A binder for this site on the lipid/polyisoprenoid-binding YceI-like domain-containing protein from Pseudobdellovibrionaceae must cover a chemically mixed surface. The site consists mostly of β-strands, on which leucine, isoleucine and valine lie among glycines, lysines and an arginine. Burying the nonpolar groups also takes water away from nearby charges and backbone groups, which then need new partners.

The target sequence is: MSIQNLIKTNTTTITATKWVSSLLLFTLLSFSAKAAELEASVSVSPVGDFVAEIKDFSAQAKVNGDSYTADRFNIPWSSLKTGMSLRDKHALKYVNAEQHPNIEVLQSLGKGGKGIAKIKFNGIEKVVRGTYSIQGSNLIANFSIILSEFNVKDVSFKGAGVKDEVKVKMTVPIAGK

The starting minibinder, of 76 residues, is: MAKKKKKGLTLKERRDNWEAYYYTSPEEQKRVDKLFKEYEKYQKLAKKLKKSGGDGKAIKKVKKKMKKIMDELLEQ

Here is the predicted structure of the unmutated complex.
């Protein structure tokens, strides 16, 4: 067996084919589904209101006649952005992100612009009510979270206290649109 | 003292304040949990009936129960 045959076989054909195939497959996957996102409006007394965002999480609203449902989904704390990196770090401690890395939406449904869900936040399950509208290929939900009901207490940043009510706007893509 | 809080809002008041936060008592939480469990049960049953080529009349009955449960959950 000659060294030339081993070199010919190994170097030219296999490498080029694998790279081209991998690139094409990766490109096709790049055109798949839209992701969900949320904005949380945080009120701070006496000043310092801000918007926190969590983007690019997996959730879909499924249509069933005149109603909407969603399979169980997670909202990851690892994607939290508050506009300041120090504030991101402090927020993650207040919500116990190390022990509870996700907010979990366990069950949810909506009809006629009204929605209800069960969520697990900081290890605590609670009912959340809200409204929604349909805008293009998205369902836009609005609801409030009361931090103290989830045992998230005494939240402050730079000595300014965070209001217990946090208003959330969540954008969820509708399946098959 | 800390126990007496949210009081009996009427059904109309709850419907008119759906967007507004109101405290969900442990008793109401338990009622909602039961309704969600029942909804899931019928959802699974409807899927099984569809897979087996099941009676369309039975599927319609199951879906009607699901609609009633959803209306109760949404206080309609």
């Amino acid at each position: 067996m000659s060294i030339q045959n081993l070199i010919k076989t190994n170097t030219t054909t296999i490498t080029a084919t694998k790279w081209v195939s991998s690139l094409l497959l990766f490109t096709l996957l790049s055109f798949s589904a839209k992701a969900a996102e949320l904005e949380a409006s945080v009120s701070v007394s006496p000043v310092g209101d801000f918007v926190a965002e969590i983007k690019d999480f997996s959730a879909q609203a499924k249509v069933n006649g005149d109603s909407y449902t969603a399979d169980r989904f997670n909202i990851p704390w690892s994607s939290l952005k508050t506009g300041m990196s120090l504030r991101d770090k402090h927020a993650l401690k207040y919500v116990n992100a190390e022990q509870h890395p996700n907010i979990e939406v366990l069950q949810s449904l909506g009809k006629g612009g009204k929605g209800i869900a069960k969520i697990k936040f900081n290890g605590i399950e609670k009912v959340v009510r809200g409204t929604y509208s349909i805008q293009g290929s998205n369902l836009i939900a609005n609801f409030s979270i009361i931090l103290s009901e989830f045992n998230v207490k005494d939240v402050s940043f730079k000595g300014a206290g965070v209001k217990d009510e946090v208003k959330v706007k969540m954008t969820v893509p509708i399946a098959g649109k | 003292m800390a126990k007496k809080k949210k009081k009996g809002l009427t059904l109309k008041e709850r419907r008119d304040n759906w967007e507004a936060y109101y405290y969900t008592s442990p008793e109401e939480q338990k009622r909602v949990d039961k309704l969600f469990k029942e909804y899931e049960k019928y959802q699974k049953l409807a899927k099984k009936l569809k897979k087996s080529g099941g009676d369309g009349k039975a599927i319609k009955k199951v879906k009607k129960k699901m609609k009633k449960i959803m209306d109760e959950l949404l206080e309609q």

All structures and outcomes here are computed rather than measured, with each effect on binding judged from a structure prediction model's assessment of the interface. Each design is made from, and compared with, the best sequence so far, called the parent sequence.

In the starting complex, binder F36 on helix 2 rests against target Q107, L109, I116, A117 and K118, while binder L74 on helix 3 covers target L109 to K111 and K114 to I116. Binder E28 and E75 form salt bridges with target R129, binder D33 with target K118, and binder D71 with target K111. A loop before helix 2 brings binder W18 and Y22 to target R129.

The first design, Y21→W + L73→E, is computed to be unfavorable. Binder Y21 lies on target I146, whereas W21, in a shifted pose, meets target K114, I116, R129 and G130. Binder E73 keeps the leucine's contact with target I116 and adds a salt bridge to R129. However, binder W18 loses its hydrogen bonds to the target backbone at G115 and G130, and W21 now bonds to the latter. The tryptophans may compete for one patch, although neither mutation is tested alone.

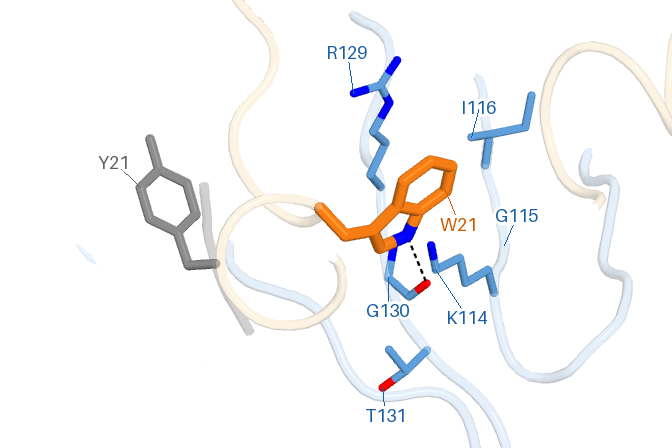
Y21→W near target K114, I116, R129 and G130, with the old binder laid onto the new pose; the old side chain is gray, the new one orange and target residues blue. The close-ups each come from a single predicted structure, whose polar contacts are dashed; some don't hold up in repeat predictions, and the text doesn't count them.

Y23→F + L74→A is far inferior by the score. Binder Y23 only grazes target E149 in the parent sequence, while L74 is extensively packed, and the mutant cannot be placed on the target with confidence. Shortening the leucine plausibly removes important nonpolar contact, but the loss of the tyrosine hydroxyl may also contribute.

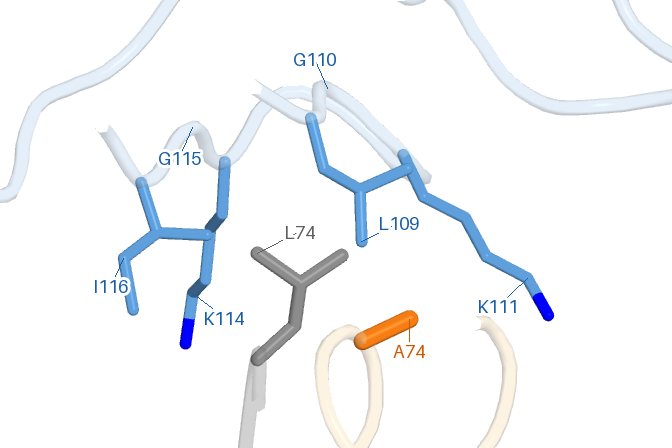
L74→A beside target L109 to K111 and K114 to I116.

K6→W + E19→G is predicted to boost binding, and this design becomes the parent sequence. Binder K6 has no stable partner, whereas W6 lies against target R129, a reasonable pairing of an aromatic ring with a cationic side chain. Binder G19 gives up the glutamate's packing on target T131 and only skims R129, G130 and S144. Either mutation could supply the gain.

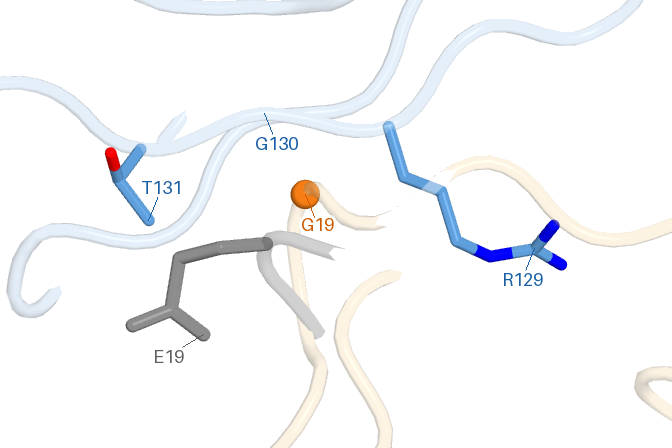
E19→G with target R129, G130 and T131.

G19→Q is inferior by the score, so glycine stays. The glutamine makes more contact, packing against target G130 and F143 and hydrogen bonding to the backbone of N142. Contacts therefore do not explain the result; glycine may allow a loop conformation that a longer residue disfavors.

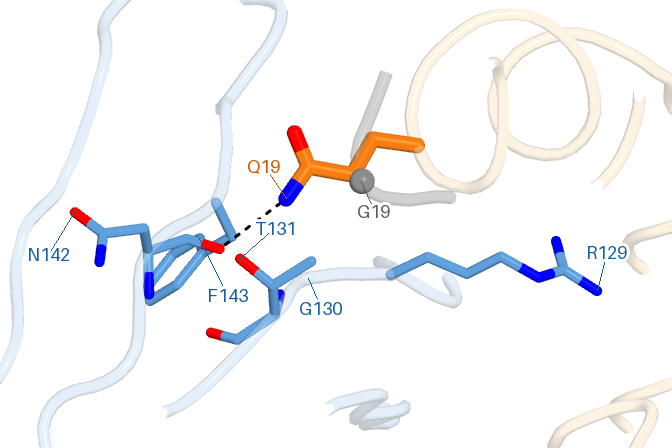
G19→Q among target R129, G130, T131, N142 and F143.

With W6→K + E40→K, predicted binding is essentially unchanged, and the parent sequence is retained. Binder position 6 loses its contact with target R129, which binder Y22 now packs against and hydrogen bonds to. Binder K40 still touches target Q107 but lacks the glutamate's hydrogen bond. Neither lost interaction appears essential in this background, although opposing effects could cancel.

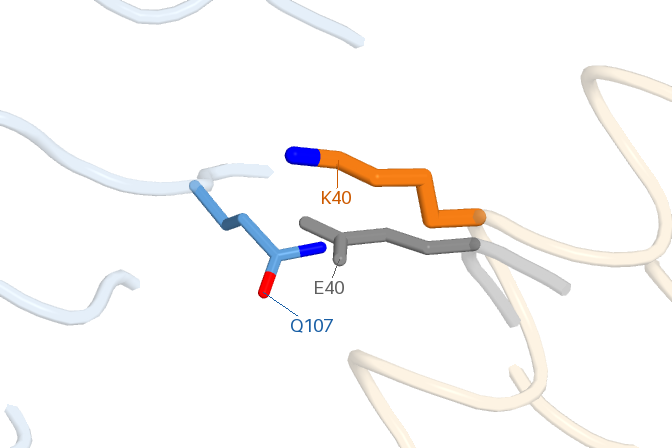
E40→K next to target Q107.

E28→S + F36→T is computed to be strongly unfavorable. No reliable bound arrangement emerges. Serine removes the binder charge that pairs with target R129, and threonine replaces a ring spanning the target L109 and I116 patch with a small polar group. This design cannot separate the two losses.

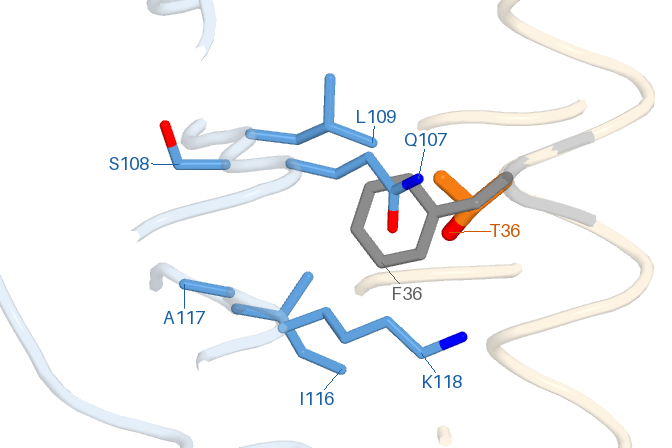
F36→T over target Q107 to L109 and I116 to K118.

F36→I alone is predicted to diminish binding sharply. Again the binder has no dependable pose, even with its E28 intact. Since isoleucine is nonpolar, hydrophobicity appears insufficient: the target surface formed by Q107, L109, I116, A117 and K118 probably suits a broad, flat ring better than a β-branched side chain.

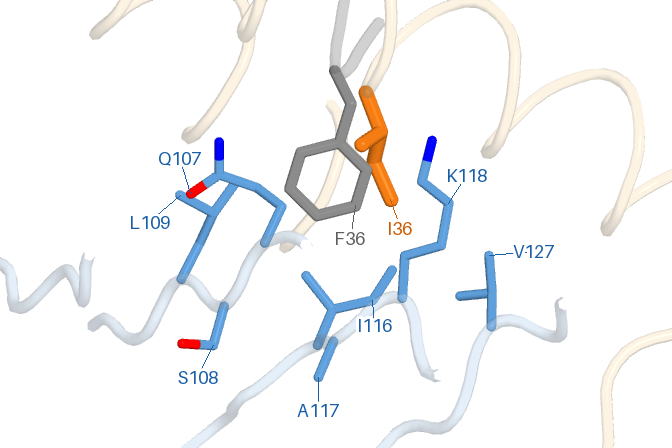
F36→I with target Q107 to L109, I116 to K118 and V127.

W18→P is superior by the score and is carried forward with W6 and G19. Binder W18 contacts target K114, R129 and G130 and hydrogen bonds to the backbone of G115 and G130, whereas P18 rests on target N142. Binder W6 takes over part of the vacated surface, adding contacts with target K114 and G130 and a backbone hydrogen bond to K114. Proline may help both by restricting the loop and by making room for the remaining tryptophan.

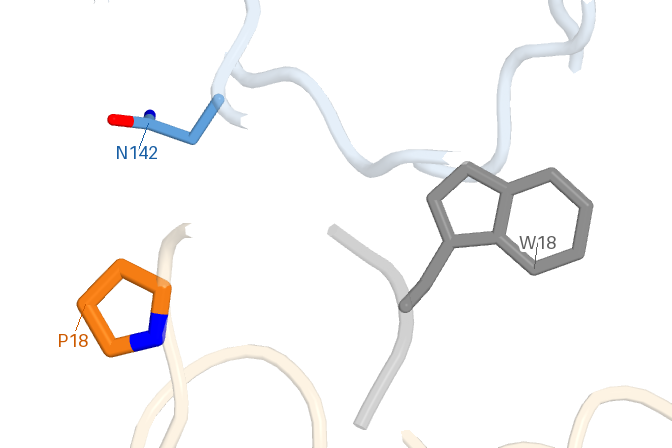
W18→P beside target N142, with the old binder superposed on the new pose.

For Y39→H, the computed effect is strongly unfavorable. Binder Y39 leans on target L109, which the smaller, more polar histidine scarcely reaches. Binder W6 also loses its hold on target K114 and R129, suggesting that the change on helix 2 unsettles other parts of the interface.

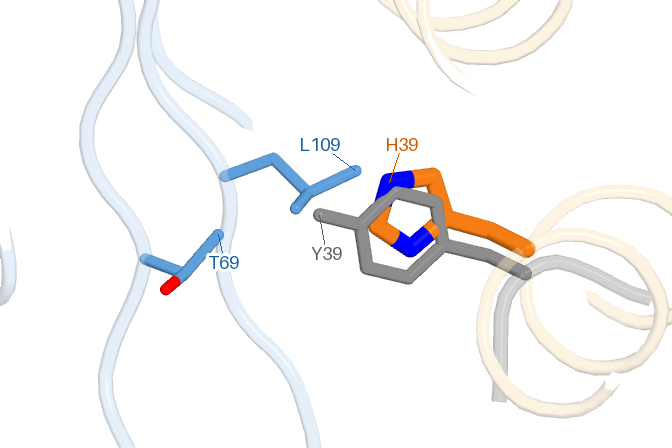
Y39→H near target T69 and L109.

Y23→K is predicted to diminish binding greatly. In the current parent sequence, binder Y23 hydrogen bonds through its backbone to target R129, but K23 makes no persistent contact. Binder W6 loses its hydrogen bond to target K114, and binder L9 its packing there. Because lysine has the same backbone, the tyrosine side chain probably helps position the loop; added positive charge may also be unwelcome near this basic surface.

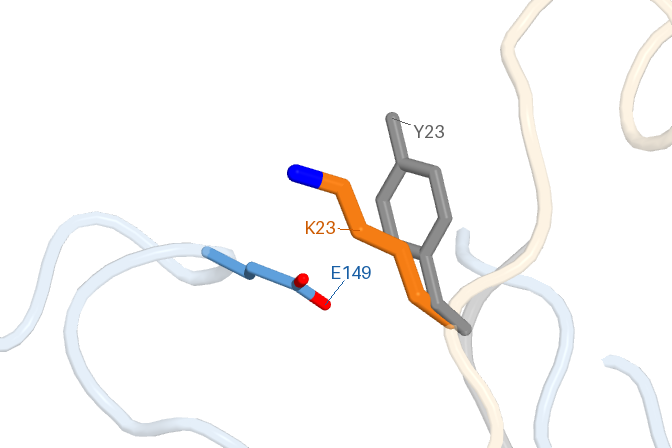
Y23→K with target E149.

By the score, Q76→I is markedly inferior. The binder's terminal glutamine hydrogen bonds to the backbone of target K111, whereas isoleucine has no polar side-chain group and merely brushes target R129. Binder W6 again loses contacts with target K114 and R129, and new packing elsewhere does not compensate. The glutamine may secure the end of the chain beyond helix 3.

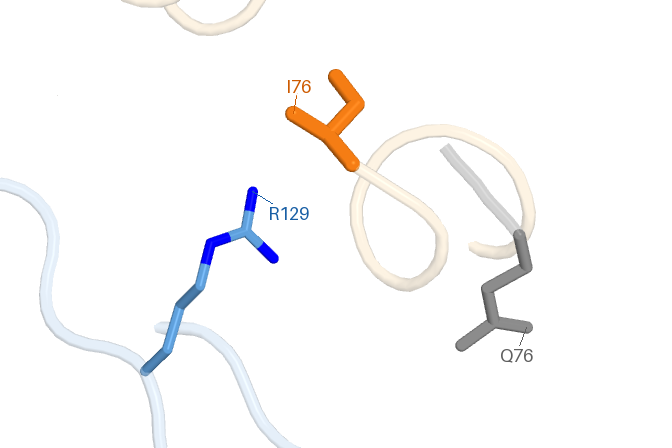
Q76→I near target R129, with the old binder overlaid on the new pose.

W6→L is computed to be unfavorable. Binder W6 contacts target K114, R129 and G130, while L6 finds no lasting partner. Binder R14 also loses its hydrogen bond to the backbone of target G112 and sits near the like charge of target K114. The contrast with the neutral W6→K + E40→K design suggests that W6 matters more once W18 is gone.

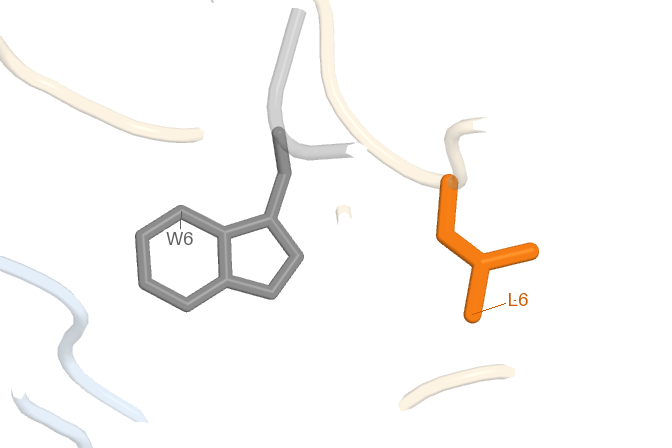
W6→L, with the old binder laid onto the new pose and no target residue close enough to be drawn.

The combination Y23→K + M70→L is far inferior by the score. Binder K23 lacks the backbone hydrogen bond to target R129 and only grazes E149, and binder W6 loses contacts with target K114 and R129. Binder L70 retains the methionine's contacts with target L109 and K111 but not target S67. As Y23→K alone carries a large penalty, little can be concluded about leucine here.

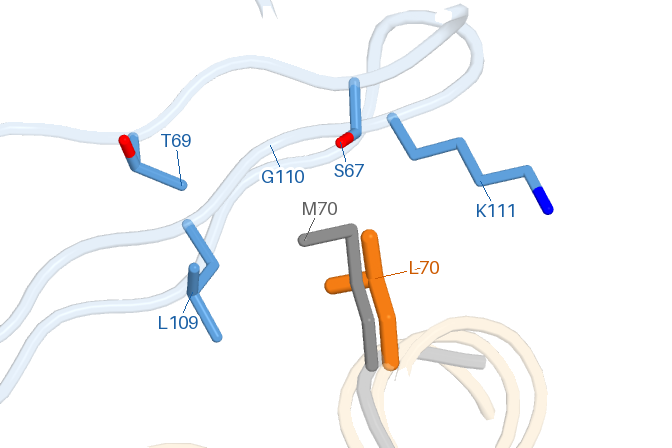
M70→L among target S67, T69, L109, G110 and K111.

Y39→H + K47→E is predicted to diminish binding, though less severely than Y39→H alone. Here binder H39 keeps the contact with target L109, while binder E40 loses its packing on target Q107. Neither lysine nor glutamate at binder position 47 makes a stable target contact. Reduced positive charge might soften the penalty, but the contacts do not show how.

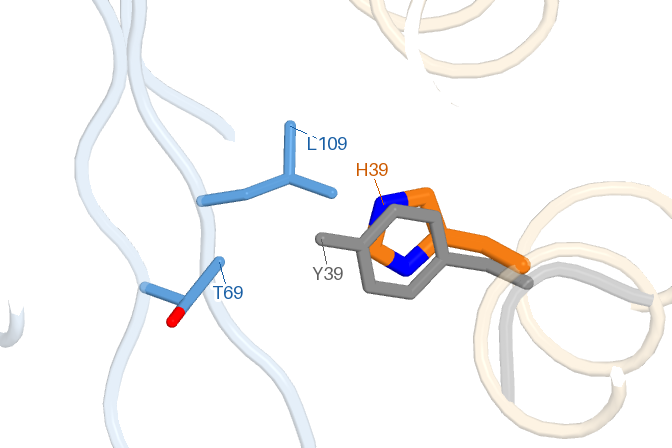
Y39→H in the design containing K47→E, with target T69 and L109.

Pairing Y39→H + Q76→I is computed to be highly unfavorable. The pose shifts, binder H39 leaves target L109, and binder I76 makes a backbone hydrogen bond to target R129 in place of the glutamine's bond to K111. Binder W6 loses contacts with target K114 and R129, as it does with either mutation alone, so neither rescues the other.

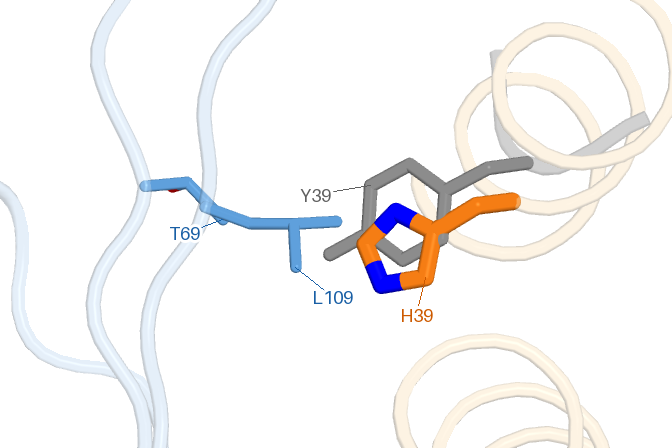
Y39→H in the design containing Q76→I, with target T69 and L109.

The best design overall carries K6→W + W18→P + E19→G. It is far superior to the starting sequence by the score, and its interface is predicted with confidence.

Its sequence is: MAKKKWKGLTLKERRDNPGAYYYTSPEEQKRVDKLFKEYEKYQKLAKKLKKSGGDGKAIKKVKKKMKKIMDELLEQ

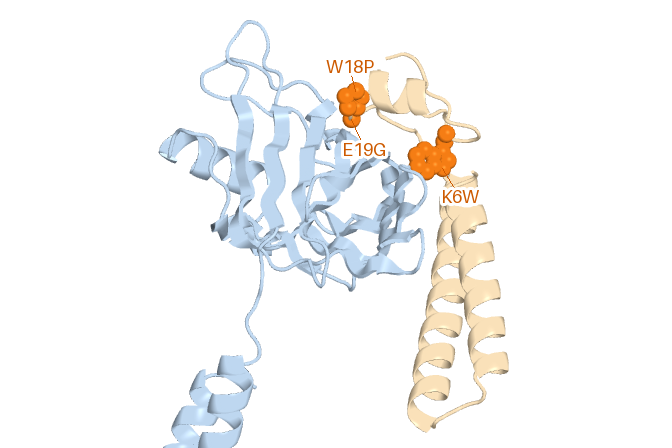
The whole final complex, with the target pale blue, the binder pale orange and side chains that differ from the start shown as orange spheres.

The predictions favor a binder that covers target L109 and I116 with large hydrophobic side chains: phenylalanine at binder position 36, tyrosine at 39 and probably leucine at 74, which is changed only in a pair. Around this core, the modelled interface retains acidic binder residues at 28, 33, 71 and 75 facing target R129, K118 and K111, although their individual contributions are untested. Glutamine is preferred at binder position 76, where it reaches the target backbone.

In the binder's loops, the predictions favor tryptophan at 6 against target K114, R129 and G130, supported by proline at 18, glycine at 19 and tyrosine at 23. They argue against β-branched residues at 36, histidine at 39, lysine at 23, isoleucine at 76, leucine at 6 and glutamine at 19, and more tentatively against crowding a second tryptophan onto the surface around target G130.